Interviewer: The target is the cucumopine synthase C-terminal helical bundle domain-containing protein from Actinomycetes.

Target sequence: MSALPELRELIASFVSEEPPEIRRIRTGTVPDLPGSYGQYFTAWDFSNSIVRDYAMNLYQLTRLATDESVSVENLLTVFRTLDPIYSTFLGYNGFPVLAEYAQRVGQPAESRAELLDRLTTFTEYVNRLTAWSHHYFPWDLGGERYRYAAEEVAAQAAEAAAASPSVDSVDSLGDPSQRIPVRLTWQPLGVQVDAEIYADLNPQLATDVLKALPFTVLQDHAVVSGESMYAWAPLVSVAPTPVRERICDAPVGRLRFSQATGNKVIVQYGPTTETLSSPVLGKVVDSHADRLAEVGKAVWESTFSSKEPVWLTVERL

Starting minibinder: MTMKELVDRAYKFIKKYYPDYDKDDLYDLLDEQGLDVDDEDDNAGIISFLAYYLFKMLIKKLV

Here is the predicted structure of the unmutated complex.
């Protein structure tokens, strides 16, 4: 039984609908409260950085909640100490609903399962806010320094790859018979690609993702790192992910899943500058990979200019 | 809440679990990060750093 059933309903609606808290920031209607910074840019700065940072810390705490060597009392102590740093400022700066639910998460828990359910649910809620914040954030307010520039990224990616030569491709790992066919569809673009989830490389992660299929989520673009598309998936996985690949080494069509940055399914369609290793989820089939550039262009326009949503559906075949 | 009040609150949480901790140590850490409590442009950075630091300190103590 969910400990926060009202929050579950909000999470479900915010998969496809803009949260009122985000809309108020976007439309400049956040109340100016005592202790509030109150300005349009301040509320956006908090939504884009602080909400995202909170989601990352909630993920780490939720992961620790599965470790039976860590007591429920100590987990609650960490949450109750960490949360007021975030939720107090968020509550004054456009996120009073988030702040209210944080108080409920911090109540005494009768069991580890209850605490884990609360943390999982709240993490998923904050991830939904992060997704919509990323979509509507006025990336163009800083001029072109916030924008992806393909030629600059390609040069930087080549330098990053050359400086630390990669090892063998992760696509040679595992058993091809364990690859699960899926389909990615972008609307209203009408573009479809077939892909495979590598069920044996990060098997618990793959199980968590497959159980959430099918889903339809908002698709957005990376800001500065290169030709990657981010979609915050409607799940929270805390599974171990031992098989990872440097992002700058990833081929066109790589599917990644980043639990630590909001449970994002990530499609890479070209060069990316990051040298950090990220969990491998799978790959778009080679014969469909050339369709991804068209999607990437449209998603870039959606994220940085038009704000018209592009929707990603992932479904098992 | 002001950034000074936030830093003060963070210090009180740390002091509760680390009795020998000095408030000046926390301000020294902010200075090392290039974060100024009087600069509104640093507010998000200060919040992120304090939350990260508290998380590390509490995990180390309680986990």

Designer: All structures and outcomes here come from computation, not from experiment.

Interviewer: The first round gives the binder arginine in place of Ala44 and glutamate in place of Leu54, both on helix 3.

Designer: The starting design has no reliable pose, so neither old residue has assignable contacts. The variant ranks worse and also lacks a pose that could explain why. The start remains the template.

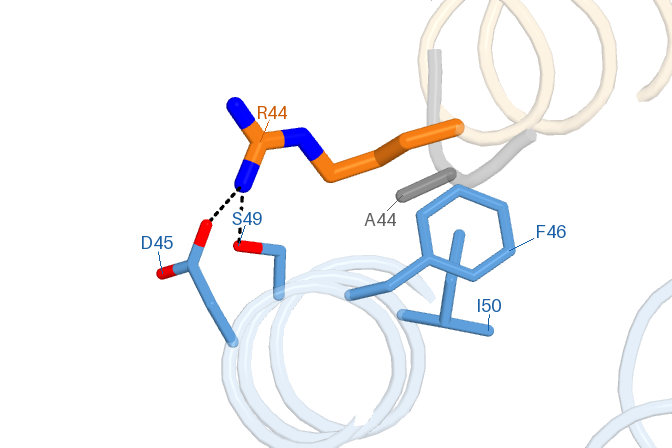
Arginine in place of binder Ala44 near target Phe46 and Ile50, with the old side chain gray, the new one orange and target residues blue. Throughout, dashed lines are the polar contacts of just the one model drawn; the text counts only contacts that most of the models share.

Interviewer: What about serine in place of Phe13, on helix 1, and arginine in place of Tyr52, on helix 3?

Designer: Their earlier contacts are likewise unknown. This pair ranks far better and becomes the template. Arg52 forms a salt bridge with target Asp53, while Ser13 grazes target Thr81. Charge pairing, reduced bulk or both may settle the binder.

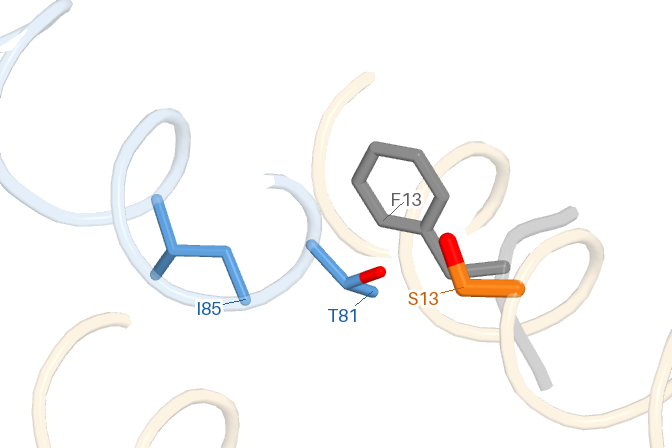
Serine in place of binder Phe13, with target Thr81 and Ile85.

Interviewer: Next, leucine in place of Arg9, on helix 1, and histidine in place of Leu54?

Designer: Arg9 brushes target Pro84 and Thr88; Leu54 rests on target Thr81 and Ile85. Predicted binding is far weaker, so the template stays. His54 keeps those partners and Leu9 grazes Pro84, but binder Ile47 and Ala51 lose Ile85. Histidine may be too polar for this patch.

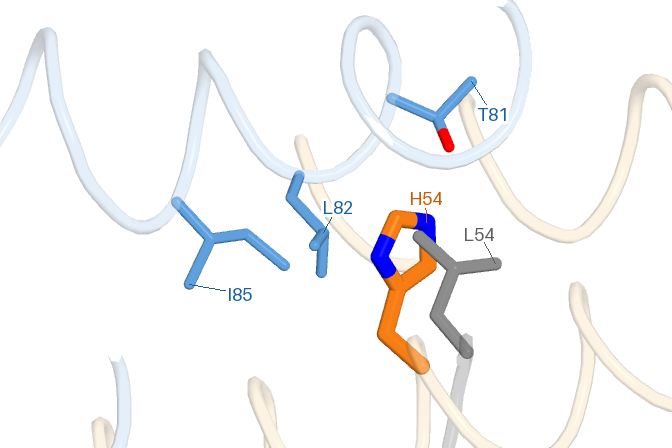
Histidine in place of binder Leu54, with target Thr81, Leu82 and Ile85.

Interviewer: And tyrosine in place of Arg9, alanine in place of Ser48 and tyrosine in place of Ala51?

Designer: Arg9 has only those light contacts. On helix 3, Ser48 skims target Ile50 and Asp53, and Ala51 meets target Ile85 and Tyr86. The variant is predicted to bind far more tightly, and all three substitutions join the template. Tyr9 hydrogen-bonds to the target backbone at Arg80 and Thr81 and lies against Thr81, Pro84 and Ile85. Tyr51 reaches target Asn57, Leu82 and Tyr86. The rings plausibly fill out the interface, though no substitution earns individual credit.

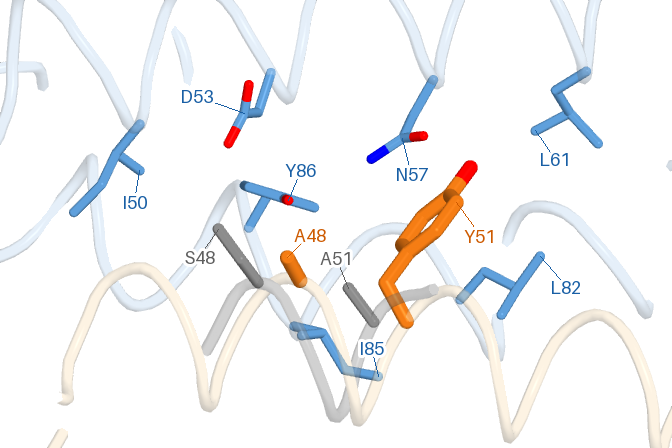
Tyrosine in place of binder Ala51 and alanine in place of Ser48, with target Ile50, Asn57, Leu82 and Tyr86.

Interviewer: How about phenylalanine in place of Tyr9 and isoleucine in place of Leu50?

Designer: Tyr9 makes those backbone bonds, and Leu50 touches target Ile85. The pair ranks worse and is dropped. Phe9 retains target Pro84 and Ile85 but has no hydroxyl for bonding, while binder Ile50 hardly reaches Ile85. Either loss could matter.

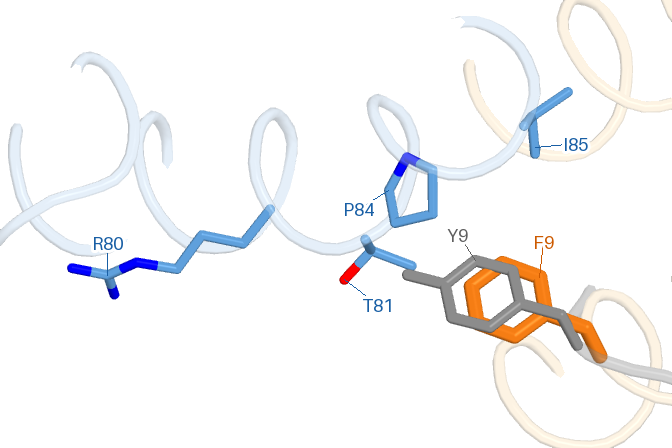
Phenylalanine in place of binder Tyr9, with target Arg80, Thr81, Pro84 and Ile85.

Interviewer: Then glutamate in place of Tyr9, alanine in place of Glu40 and valine in place of Ile47?

Designer: Besides Tyr9's bonds, this involves two helix 3 contacts: Glu40 with target Tyr37, and Ile47 with target Tyr86 and Phe89. It is expected to hurt greatly, so nothing carries forward. Val47 keeps both partners, but Glu9 and Ala40 scarcely touch the target. Trading Tyr9's ring for a charge beside nonpolar residues probably contributes.

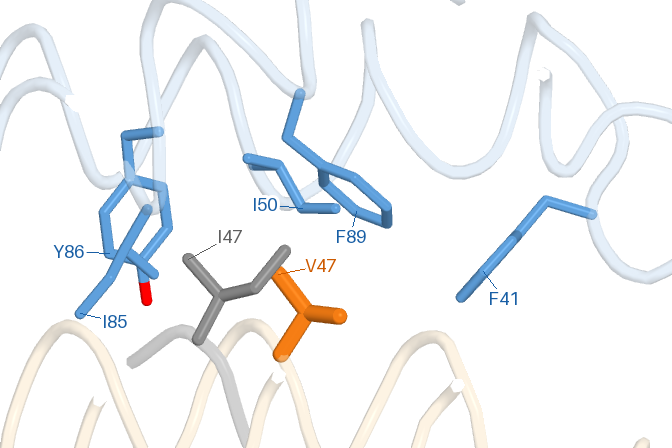
Valine in place of binder Ile47, with target Phe41, Ile50, Tyr86 and Phe89.

Interviewer: What of tryptophan in place of Asp41, lysine in place of Ala44 and tyrosine in place of Leu54?

Designer: Asp41 has no consistent partner, Ala44 touches target Ile50, and Leu54 nestles among target Thr81, Leu82 and Ile85. This is predicted to bind worse than the template. Trp41 gains target Phe41 and Lys44 a salt bridge with target Asp53, but Tyr54 only grazes Leu82. That lost packing may outweigh the gains.

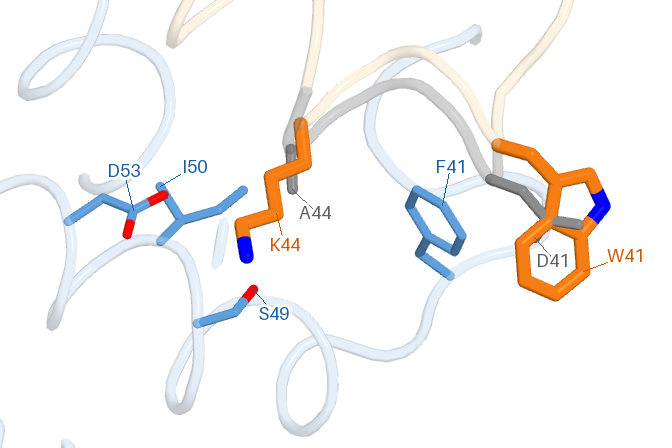
Lysine in place of binder Ala44 and tryptophan in place of Asp41, with target Phe41, Ile50 and Asp53.

Interviewer: Now methionine in place of Asn43 and histidine in place of Tyr51?

Designer: Asn43 brushes target Tyr37 and Phe89; Tyr51 contacts target Asn57, Leu82 and Tyr86. The result ranks far worse and is set aside. His51 keeps those partners and Met43 meets target Tyr37 and Tyr40, yet Tyr9 loses its bond to target Arg80, suggesting a shifted binder.

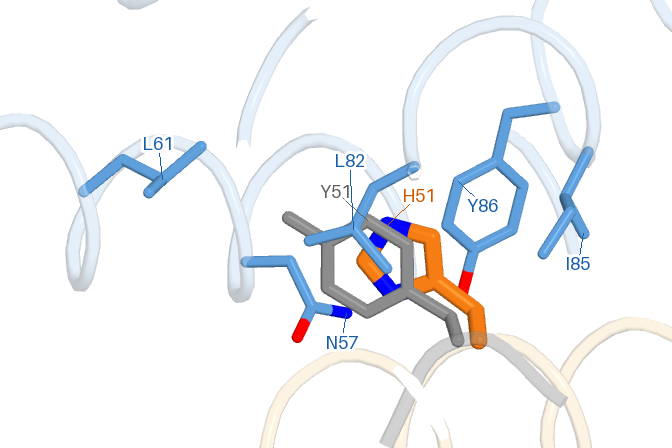
Histidine in place of binder Tyr51, with target Asn57, Leu82 and Tyr86.

Interviewer: And glutamate in place of Gln33, on helix 2, with isoleucine in place of Ala44?

Designer: Gln33 makes no lasting contact; Ala44 sits against target Ile50. Weaker binding is predicted, and the template holds. Ile44 adds target Asp45 and Phe46, while Glu33 stays unengaged. Tyr9's bond to target Arg80 and Glu40's contact with target Tyr37 disappear, perhaps because extra bulk nudges the binder.

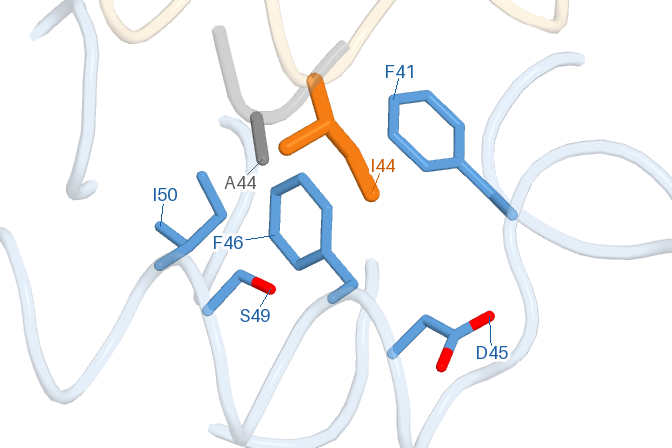
Isoleucine in place of binder Ala44, with target Asp45, Phe46 and Ile50.

Interviewer: Suppose isoleucine in place of Ala44 comes with phenylalanine in place of Leu6?

Designer: Leu6, on helix 1, touches target Ile85, and Ala44 target Ile50. This combination ranks far worse than the template. Phe6 adds target Tyr37 and Phe89, and Ile44 target Phe41 and Asp45, but Tyr9 again loses its Arg80 bond. The larger side chains may displace existing contacts.

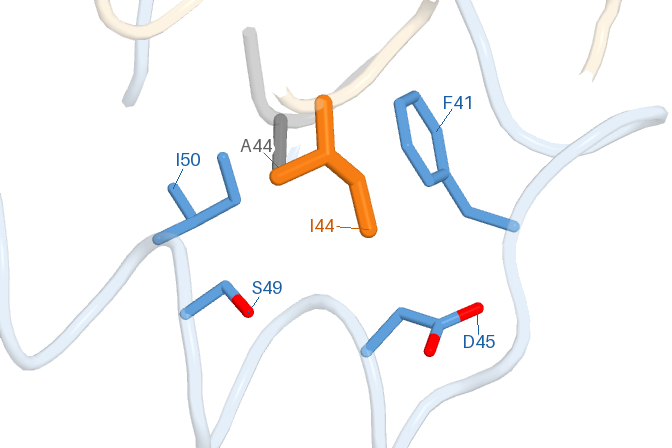
Isoleucine in place of binder Ala44, with target Phe41, Asp45 and Ile50.

Interviewer: The next round has tyrosine in place of Met1, glutamate in place of Ala44 and tyrosine in place of Leu62.

Designer: Terminal Met1 skims target Thr88, Phe89 and Tyr92, and Ala44 meets target Ile50. Leu62, ending helix 3, touches target Thr77 and hydrogen-bonds through its backbone to target Asn74. The set is expected to hurt badly and is discarded. Tyr1 packs more closely and Glu44 bonds to target Ser49, but the bonds to target Asn74 and Arg80 vanish, apparently a poor exchange.

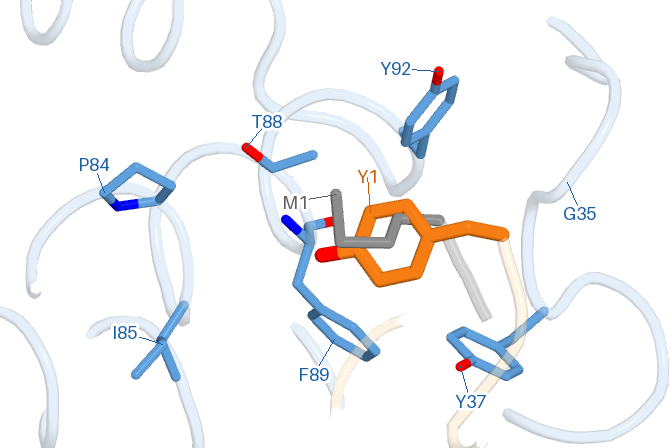
Tyrosine in place of binder Met1, with target Gly35, Thr88, Phe89 and Tyr92.

Interviewer: What about glycine in place of Met3, valine in place of Ile47 and phenylalanine in place of Leu62?

Designer: Met3, on helix 1, shares target Phe89 with Ile47, while Leu62 meets target Asn74 and Thr77. These rank worse, leaving the template unchanged. Val47 and Phe62 gain neighbours, but Gly3 loses contact. Glycine may also loosen its helix.

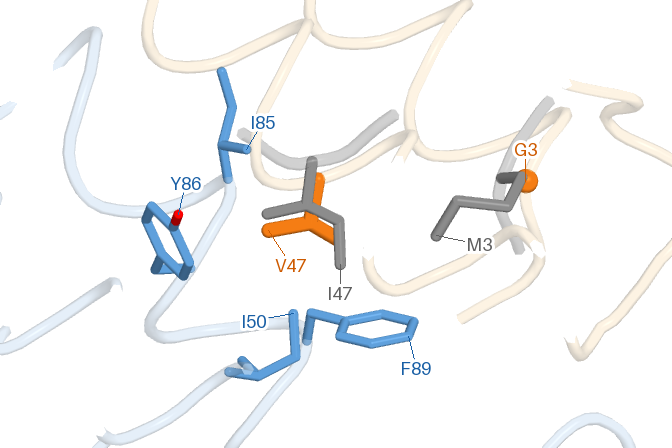
Valine in place of binder Ile47 and glycine in place of Met3, with target Ile85, Tyr86 and Phe89.

Interviewer: And aspartate in place of Asn43 with alanine in place of Tyr51?

Designer: Asn43 lightly touches target Tyr37 and Phe89; Tyr51 spans target Asn57, Leu82 and Tyr86. Predicted binding is about unchanged, and the template stays. Ala51 keeps only Tyr86, while Asp43 hydrogen-bonds to Tyr37. That bond may compensate, or the ring may matter little. Tyr9's bond to target Arg80 also goes, so its loss alone cannot explain the other rounds.

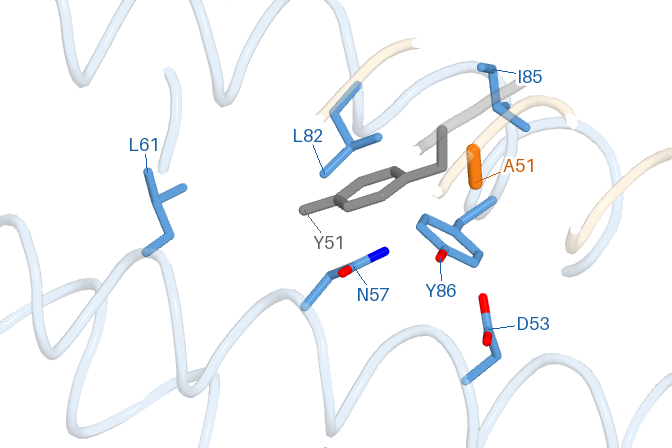
Alanine in place of binder Tyr51, with target Asn57, Leu82 and Tyr86.

Interviewer: Then isoleucine in place of Met3 and tyrosine in place of Leu54?

Designer: Met3 lies on target Phe89, and Leu54 on target Thr81, Leu82 and Ile85. The variant is predicted to bind more weakly and is not kept. Ile3 disengages, and Tyr54 again merely brushes Leu82. Shape seems to matter at both positions.

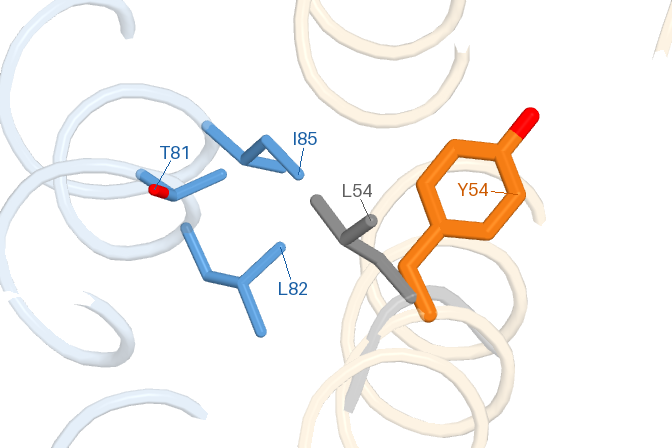
Tyrosine in place of binder Leu54, with target Thr81, Leu82 and Ile85.

Interviewer: How about tryptophan in place of Ile47, arginine in place of Phe55 and threonine in place of Leu62?

Designer: Ile47 meets target Tyr86 and Phe89, Phe55 covers target Leu64, Val78 and Leu82, and Leu62 reaches target Asn74 and Thr77. This ranks far worse than the template. No dependable pose emerges, so crowding at 47 or buried charge at 55 is only conjecture.

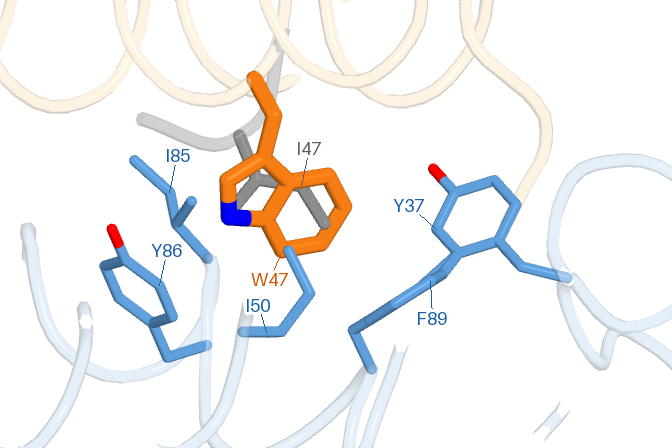
Tryptophan in place of binder Ile47, with target Tyr86 and Phe89.

Interviewer: And lysine in place of both Tyr9 and Tyr51?

Designer: Tyr9 bonds to target Arg80 and Thr81, and Tyr51 contacts target Asn57, Leu82 and Tyr86. The pair is predicted to bind far worse and is dropped. The pose becomes uncertain; positive charges plausibly suit this largely nonpolar surface poorly.

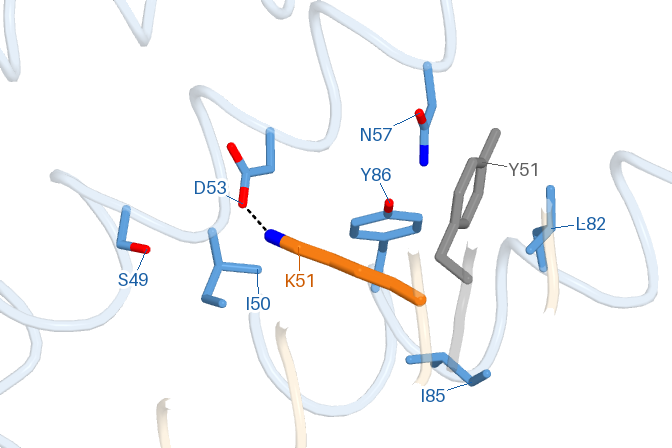
Lysine in place of binder Tyr51, with target Asn57, Leu82 and Tyr86.

Interviewer: Which design ranks best overall?

Designer: The round four template, which carries Tyr9, Ser13, Ala48, Tyr51 and Arg52. It ranks far better than the start and has a confidently predicted interface.

Its sequence: MTMKELVDYAYKSIKKYYPDYDKDDLYDLLDEQGLDVDDEDDNAGIIAFLYRYLFKMLIKKLV

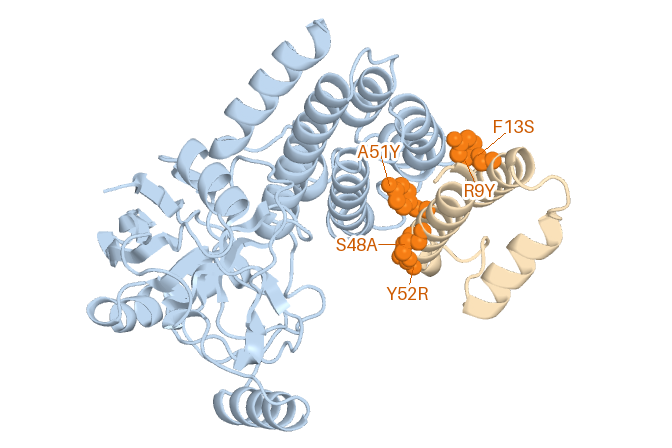
The final complex, with the target pale blue, the binder pale orange and side chains differing from the start as orange spheres.

Interviewer: So what does this target want from a binder?

Designer: The predictions favor a hydrophobic face on helix 3, where binder Ile47, Leu50, Leu54, Phe55 and Leu58 cover target Val78, Leu82, Ile85, Tyr86 and Phe89. On helix 1, they favor Met3, Leu6 and tyrosine at 9, whose ring packs while its hydroxyl reaches the target backbone. Ser13 and Arg52 are favored as a pair. Tyrosine suits binder position 51, though alanine is tolerated alongside Asp43.

Because substitutions come in groups, the cautions are inferences: avoid bulk at binder positions 6 and 44, charge at 9 or 55, and rings or charge at 54. Extra contacts at the edges are not expected to help when the central packing suffers.